User: The target is an XRE family transcriptional regulator from Cyanophyceae, possibly just one domain: MLTAEEFRFARAIDLERLTGIDASCFAAWSKTRQISERNLEAIATALSMTKGEVLRGFELRRQDTQLATQVSSRLKELTAS
The starting antibody Fv: VH: EVQLQQSGPVLVKPGASVKISCKASGYTSIGGNIHWVRQSNGKSLEWIGRINLNTGYTSYKHNFKDKASLTVDKSSSTAYMELHSLTSEDSAVYYCARLDFDYWGQGTTLTVSS VL: QAVVTQESALTTSPGETVTLTCRSSTGAVTDGHYVNWVQEKPDHLFTGLIAGTNNRVPGVPARFSGSLIGDKAALTITGAQTEDEAIYFCALQRRLKTVFGGGTKLTVL

Backbone model:
Amino acid sequence: MLTAEEFRFARAIDLERLTGIDASCFAAWSKTRQISERNLEAIATALSMTKGEVLRGFELRRQDTQLATQVSSRLKELTAS
Amino acid sequence: EVQLQQSGPVLVKPGASVKISCKASGYTSIGGNIHWVRQSNGKSLEWIGRINLNTGYTSYKHNFKDKASLTVDKSSSTAYMELHSLTSEDSAVYYCARLDFDYWGQGTTLTVSS
Amino acid sequence: QAVVTQESALTTSPGETVTLTCRSSTGAVTDGHYVNWVQEKPDHLFTGLIAGTNNRVPGVPARFSGSLIGDKAALTITGAQTEDEAIYFCALQRRLKTVFGGGTKLTVL
């Protein structure tokens, strides 16, 4: 059984391998794209997770992506001076 | 213990269809997925496709899309491969393997002969 | 269509280190591929060795290791043994598809 924290750090290629859903979908859902109920159910079933845990996992991944963007912008500011 | 038990050898005429089974037992890992692979005359391996045992989601090698149909019976943890419009070129040993190719079925010999 | 290429045959000796490679026609093999190594011994005995580039399957001897070297995937046998004489296949998984290499026949003399 995969936890929301394990899902948070799983590589998109491993999620693809385990679920049968293309890795690009996981990348998109971890940014801005809304996930359909059908795909949410499929992921939950394939990973033996609840839909709530899958959603929590995606929320954590989205936060990580946003933080990475902020850090990258910060570093560009530091090197541009 | 993980075991992949395949159905027995098949001898058929050209044009026939056959259905090969792969029963998974002792299998407890997340992402129960089965790959299908064939080997002709002891030569290289050809990947045919994969199926998720829990969802039934499939992916096929493009040239096998019309040749093979993968299905699953969730209640028995059994994957099936149906092969269509068989020719002598389809004569091979067919294997199921689990997700990481770590465990393989014993193989099913298919002979297509007129 | 990706073609995965391996050495057709290699010869080594007991105690030597040998490296088998796996190349893709579509470009470099990277961490965006899920790389597997499989051993075939006589009478079609298939066993998995390496999953996900460098993860040894439980029970596989420590002399087997996997890596990425340059643009290729590699299987290294450190201190080859006579029982390692076999055919070795790599398999590359990407975008829900898998492509097997042609296999390397390893002879240990």
């Amino acid at each position: 059984m995969l936890t929301a924290e394990e899902f948070r750090f799983a590589r998109a290629i491993d999620l693809e391998r385990l679920t049968g859903i293309d890795a690009s979908c996981f990348a998109a859902w971890s940014k801005t794209r809304q996930i359909s109920e059908r795909n949410l159910e499929a992921i939950a079933t394939a990973l033996s997770m609840t839909k709530g845990e899958v959603l929590r996992g995606f929320e954590l991944r989205r936060q990580d992506t946003q933080l990475a963007t902020q850090v990258s912008s910060r570093l560009k500011e530091l090197t541009a001076s | 213990e993980v075991q992949l038990q395949q159905s027995g050898p098949v001898l058929v005429k050209p044009g026939a269809s056959v259905k090969i089974s792969c029963k998974a037992s002792g299998y407890t890992s997340i992402g129960g997925n089965i790959h299908w692979v064939r080997q002709s005359n002891g030569k290289s391996l050809e990947w045919i496709g994969r199926i998720n045992l829990n969802t039934g989601y499939t992916s096929y090698k493009h040239n096998f899309k019309d040749k093979a149909s993968l299905t699953v019976d969730k209640s028995s943890s059994t994957a099936y491969m149906e092969l269509h419009s068989l020719t002598s070129e389809d004569s091979a040993v067919y294997y199921c393997a689990r997700l990481d190719f770590d465990y393989w079925g014993q193989g099913t010999t298919l002979t297509v002969s007129s | 269509q990706a073609v995965v290429t391996q050495e057709s045959a290699l010869t080594t000796s007991p105690g030597e280190t040998v490296t088998l490679t796996c190349r893709s026609s579509t470009g470099a093999v990277t961490d965006g591929h899920y790389v597997n190594w499989v051993q075939e011994k006589p009478d079609h005995l298939f066993t998995g060795l390496i999953a996900g580039t460098n993860n040894r399957v439980p029970g596989v001897p420590a002399r087997f290791s996997g890596s990425l070297i340059g643009d290729k995937a590699a299987l290294t046998i450190t201190g080859a043994q006579t029982e390692d004489e076999a055919i070795y296949f790599c398999a590359l998984q990407r975008r829900l598809k898998t492509v097997f290499g042609g296999g390397t026949k390893l002879t240990v003399l």
How does it sit?

Model: All structures and outcomes here are computed, not measured. Numbering is sequential along each chain; binder residues carry VH or VL, and the rest are the target's.

The Fv surrounds a helix end and the following loop, E16 to D22. R17 forms a salt bridge with VH D100 and a hydrogen bond with VL Y34. VH R50 bonds to the backbone of R17, VH N33 and VH N52 to that of L18, and the VL R95 and VL L96 backbones to E16. CDR-H2 also reaches the helix bearing A42, T45 and A46.

User: Up, down or flat: how do VH N33E and VL L96N together affect predicted binding?

Model: Down. This candidate has no reliable pose. Glutamate may suit the L18 backbone poorly, and asparagine gives up the leucine that covers G20 and I21. Either could be responsible, and the start remains the running best.

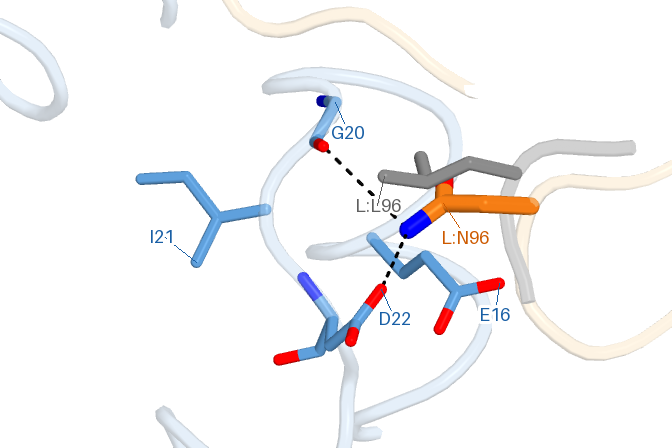
VL L96N beside E16, G20, I21 and D22, with the old side chain gray, the new one orange and target residues blue. In every panel, a dashed line is a polar contact in that particular model; the text follows the consensus of the predictions, so the two can differ.

User: VH N52K with VL Y34F: good idea or bad?

Model: Bad; predicted binding drops sharply, and the placement becomes uncertain. Phenylalanine lacks the hydroxyl that bonds to R17, while lysine puts a long, charged chain where a short amide meets L18. Their effects can't be separated.

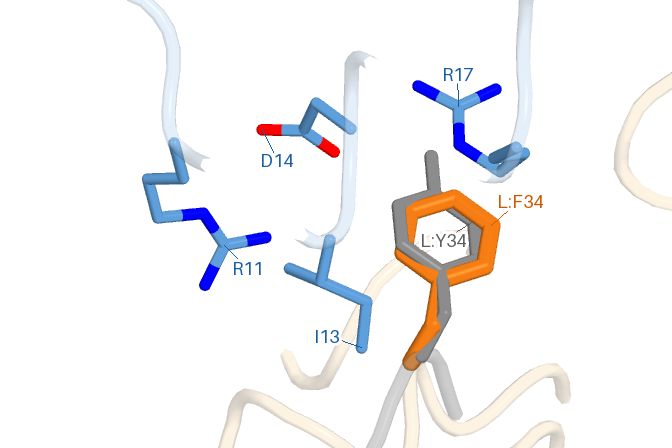
VL Y34F, overlaid on the earlier pose, near R11, I13, D14 and R17.

User: Is VH N52H alone expected to bind worse?

Model: No, about equally. Histidine trades the L18 backbone bond for packing against T19 and A46, apparently an even exchange. The running best is unchanged.

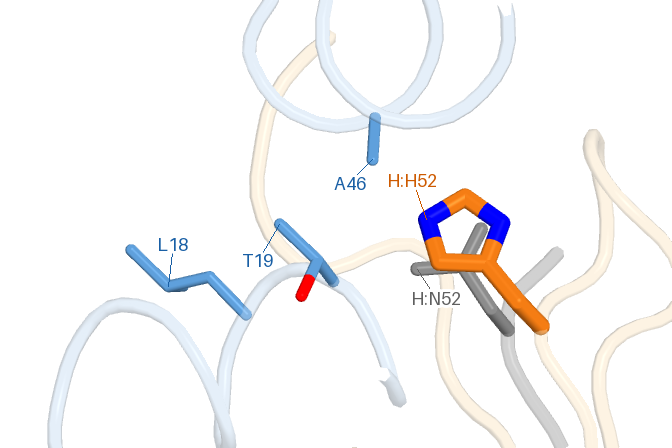
VH N52H with L18, T19 and A46.

User: Say whether VH N52H plus VH N54L hurts or helps.

Model: It helps predicted binding, and both swaps enter the running best. VH H52 rests on A46, and VH L54 meets T45, which asparagine only grazed. VH N33 gains a bond to the R17 backbone as VH R50 loses its own. Since histidine alone is neutral, replacing VH N54 seems to matter in this pairing, though the modest T45 contact may not be why.

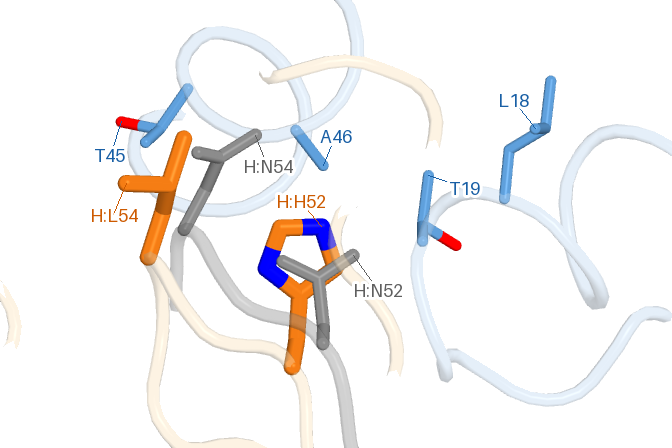
VH N52H and VH N54L with L18, T19, T45 and A46.

User: Any binding benefit from VH T55S with VH Y57F?

Model: None; it's a predicted liability, with no dependable pose. Serine drops a methyl from the residue lying against A42 and T45, and phenylalanine drops the hydroxyl bonding to N39. Neither loss is isolated.

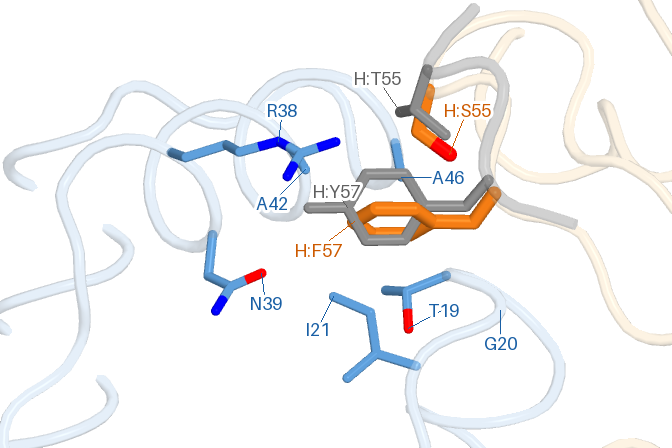
VH T55S and VH Y57F amid T19, G20, I21, N39, A42 and A46.

User: Up, down or flat for VH Y57D with VL R95D?

Model: Far down in the prediction, with no settled pose. Aspartate replaces a ring lying on I21 and A42, and a second acid arrives near E16. Charge against a nonpolar patch and repulsion between acids are both plausible costs.

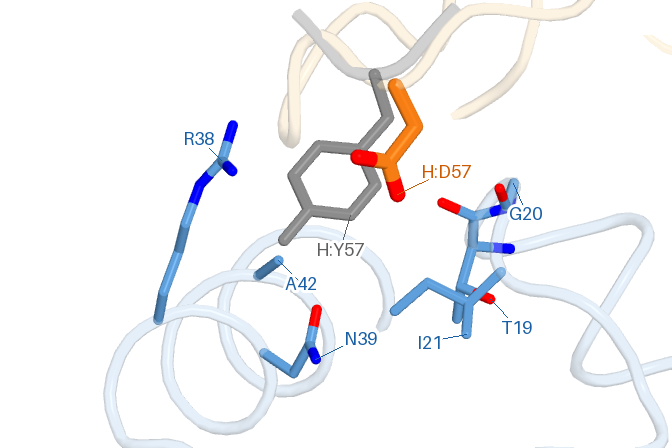
VH Y57D, superimposed on the earlier pose, near G20, I21, N39 and A42.

User: VH Y57I: good idea or bad?

Model: Good; predicted affinity rises, and this becomes the running best. Isoleucine gives up A42 and the N39 bond to nestle against G20 and I21. A compact, nonpolar side chain probably fits that loop better. Elsewhere, VH R50 takes the R17 backbone bond back from VH N33, VH T55 reaches A46, and the VL D31 backbone bonds to R11.

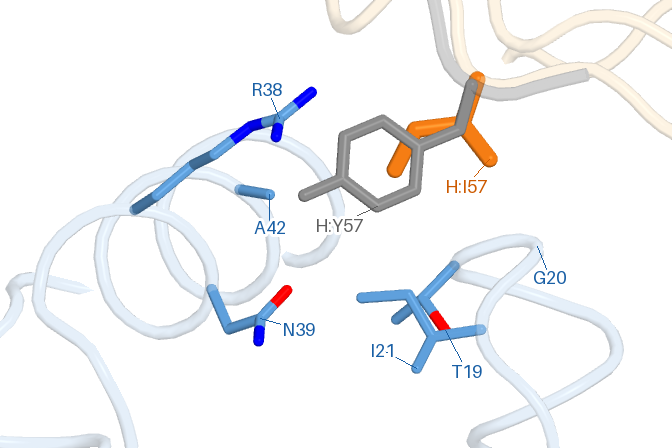
VH Y57I with G20, I21, N39 and A42.

User: Will VH H52F with VH I57M bind worse?

Model: Yes, much worse, as modelled. Phenylalanine leaves A46 to lie along R17 through G20, and methionine keeps only I21. The backbone bonds from VH R50 to R17 and VH N33 to L18 disappear, although VH N33 picks up R17. The pair may be shifting CDR-H2 out of position.

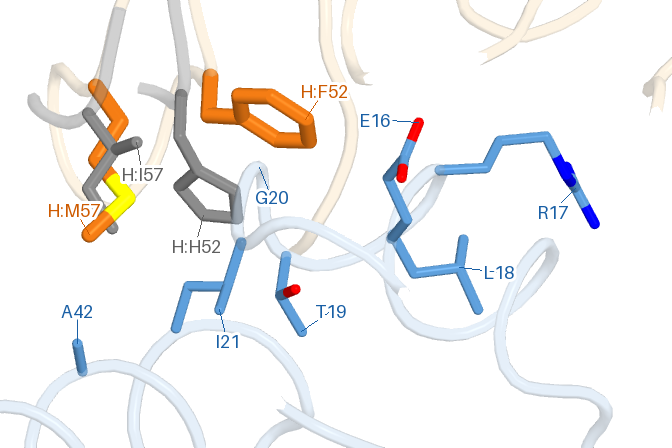
VH H52F and VH I57M with R17, L18, T19, G20 and I21.

User: Does VH T55F hurt or help?

Model: It hurts predicted binding badly, leaving no credible pose. Threonine sits against A42, T45 and A46, and that helix face probably has no room for a phenyl ring.

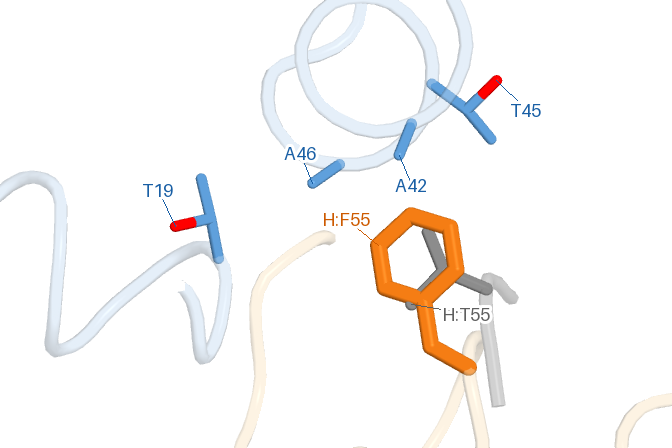
VH T55F with T19, A42, T45 and A46.

User: Any benefit from VH T55D with VL R95T?

Model: None; a large loss is predicted, and the pose is unresolved. Aspartate brings charge to that largely nonpolar face. VL R95 bonds to E16 through its backbone, but losing arginine could still alter the loop or its attraction to nearby acids. The blame stays undivided.

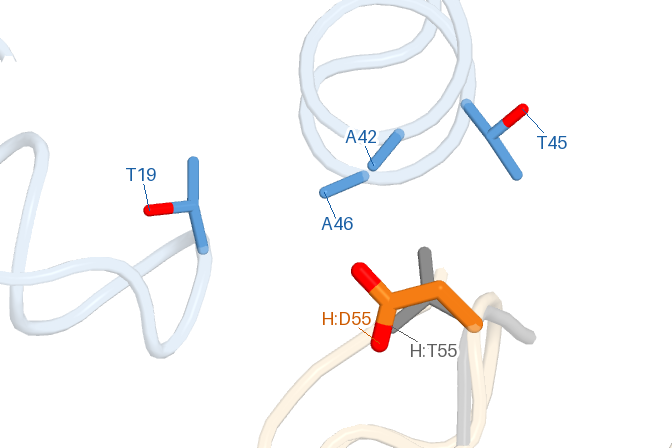
VH T55D, placed on the earlier pose, near T19, A42, T45 and A46.

User: VH R50Y with VH D100F: up, down or flat?

Model: Steeply down by prediction, with no trustworthy placement. Both original residues hold R17, one by its backbone and the other by its charge. Aromatic rings probably can't reproduce that grip.

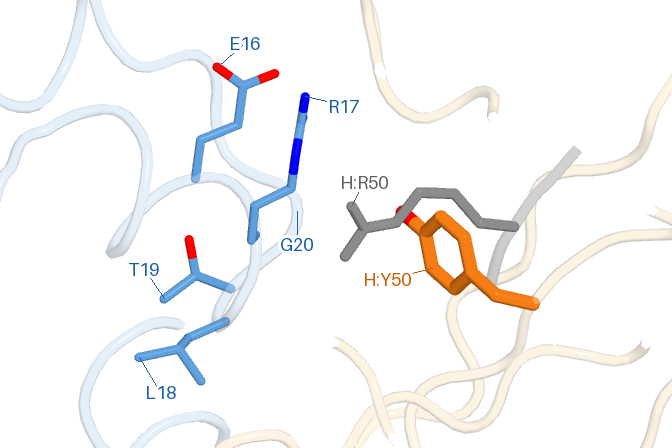
VH R50Y with E16, R17, L18, T19 and G20.

User: Is VH L54S a good idea?

Model: Neither good nor bad; predicted binding holds steady. Leucine only brushes T45 in the running best, as does serine, so a greasy side chain seems unnecessary. VH H52 gains T19 and a bond to the A46 backbone, while VH T55 loses A42. Leucine stays.

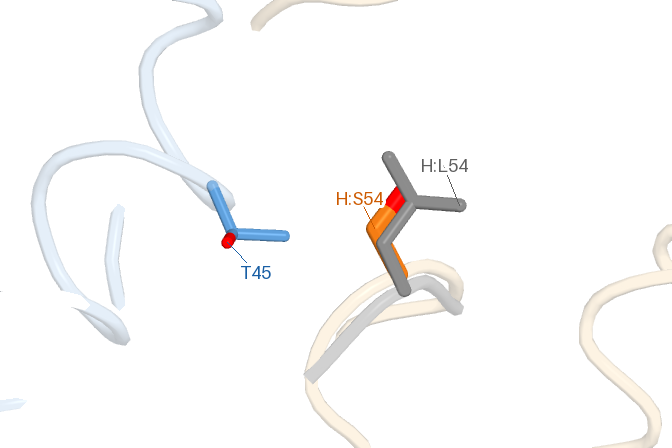
VH L54S beside T45.

User: Is VH G31A going to bind worse?

Model: No, about equally in the model. This CDR-H1 glycine scarcely meets L18, and alanine makes no lasting contact. Neighboring VH I30 loses L47 at little apparent cost. Glycine stays.

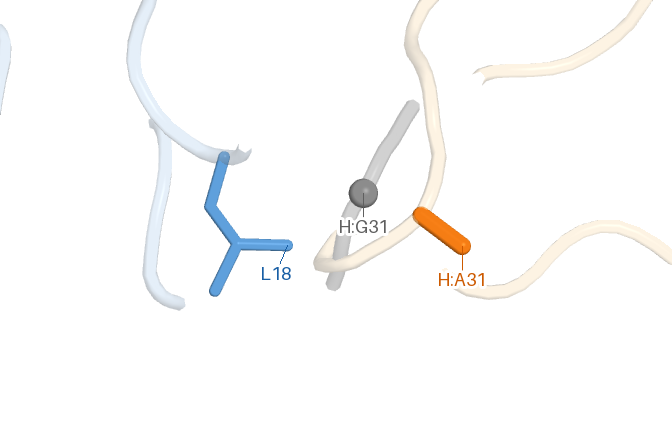
VH G31A beside L18.

User: Say whether VH N33V with VL V57L hurts or helps.

Model: It helps, by prediction, and both join the running best. Valine surrenders the L18 backbone bond and only skims R17 and L18. VL position 57, in CDR-L2, has no stable target contact either way, and VL L96 loses D22. The contacts don't explain the gain, and neither swap can claim it alone.

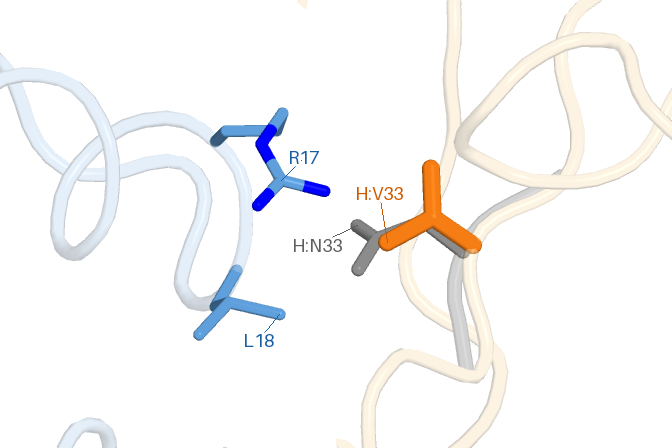
VH N33V with R17 and L18.

User: Any benefit from VH L54I with VL Q93E?

Model: None; predicted binding falls a long way. Isoleucine keeps T45, and glutamate turns a glancing contact with R17 into a salt bridge. But VL R95 and VL L96 lose their backbone bonds to E16, and VL L96 leaves I21. The new bridge may come at the price of displacing CDR-L3, though the swaps aren't separated.

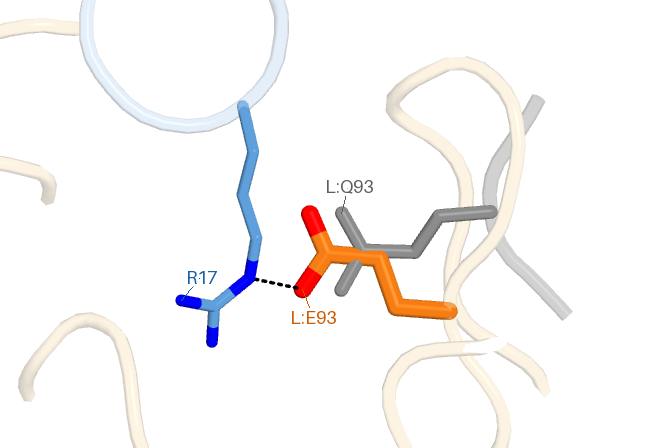
VL Q93E beside R17.

User: Up, down or flat with VH H52I and VL H33L?

Model: Far down, as computed. Isoleucine abandons A46 for T19 and G20, and leucine loses histidine's faint contact with I13. VH R50 loses the R17 backbone and VH I30 loses L18. This echoes the candidate carrying VH H52F, hinting that nonpolar replacements disturb this spot, but both come with a second swap.

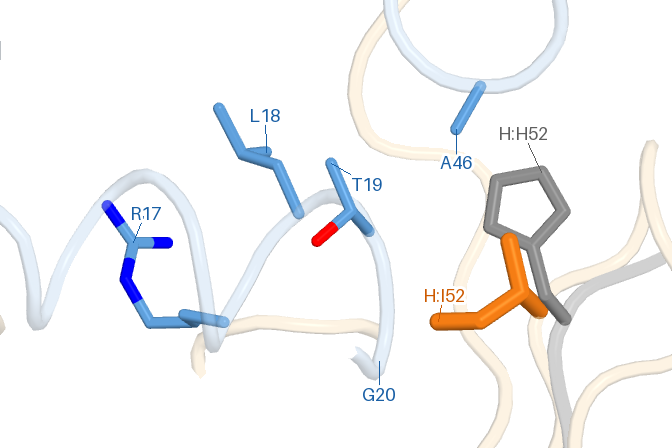
VH H52I with R17, L18, T19, G20 and A46.

User: Which design is best overall, and what does this target want?

Model: The best carries VH N33V, VH N52H, VH N54L, VH Y57I and VL V57L, and is predicted to bind far better than the start, with a confidently modelled interface.
Its sequence: VH: EVQLQQSGPVLVKPGASVKISCKASGYTSIGGVIHWVRQSNGKSLEWIGRIHLLTGITSYKHNFKDKASLTVDKSSSTAYMELHSLTSEDSAVYYCARLDFDYWGQGTTLTVSS VL: QAVVTQESALTTSPGETVTLTCRSSTGAVTDGHYVNWVQEKPDHLFTGLIAGTNNRLPGVPARFSGSLIGDKAALTITGAQTEDEAIYFCALQRRLKTVFGGGTKLTVL

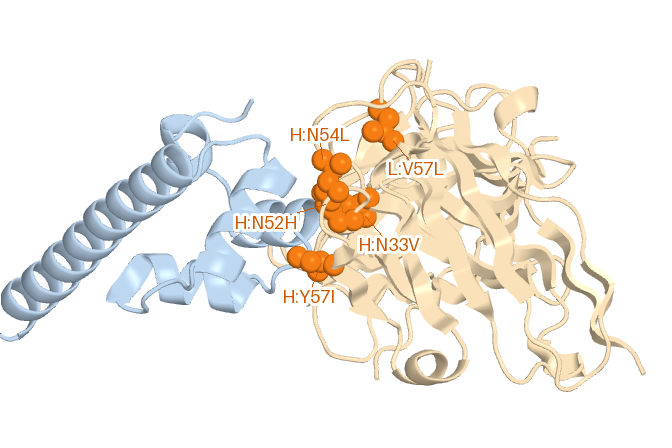
The whole final complex, with the target pale blue, the binder pale orange and side chains that differ from the start as orange spheres.

The predictions favor holding R17 with an acid at VH D100, a hydroxyl-bearing ring at VL Y34, nonpolar packing from VH L99 and a backbone bond from VH R50. They also favor keeping the CDR-L3 backbone bonded to E16, with VL L96 and the compact, branched VH I57 covering G20 and I21.

Along the helix from A42 to A46, they favor small, uncharged VH T55 and histidine at VH 52. VH 54 accepts leucine or serine, and VH 33 can do without its hydrogen bond.

The clearest thing to avoid is bulk at VH 55. On evidence from paired swaps only, the predictions also disfavor acids at VH 33, VH 55, VH 57 or VL 95, lysine or large nonpolar residues at VH 52, and an extra salt bridge to R17 that costs the bonds to E16.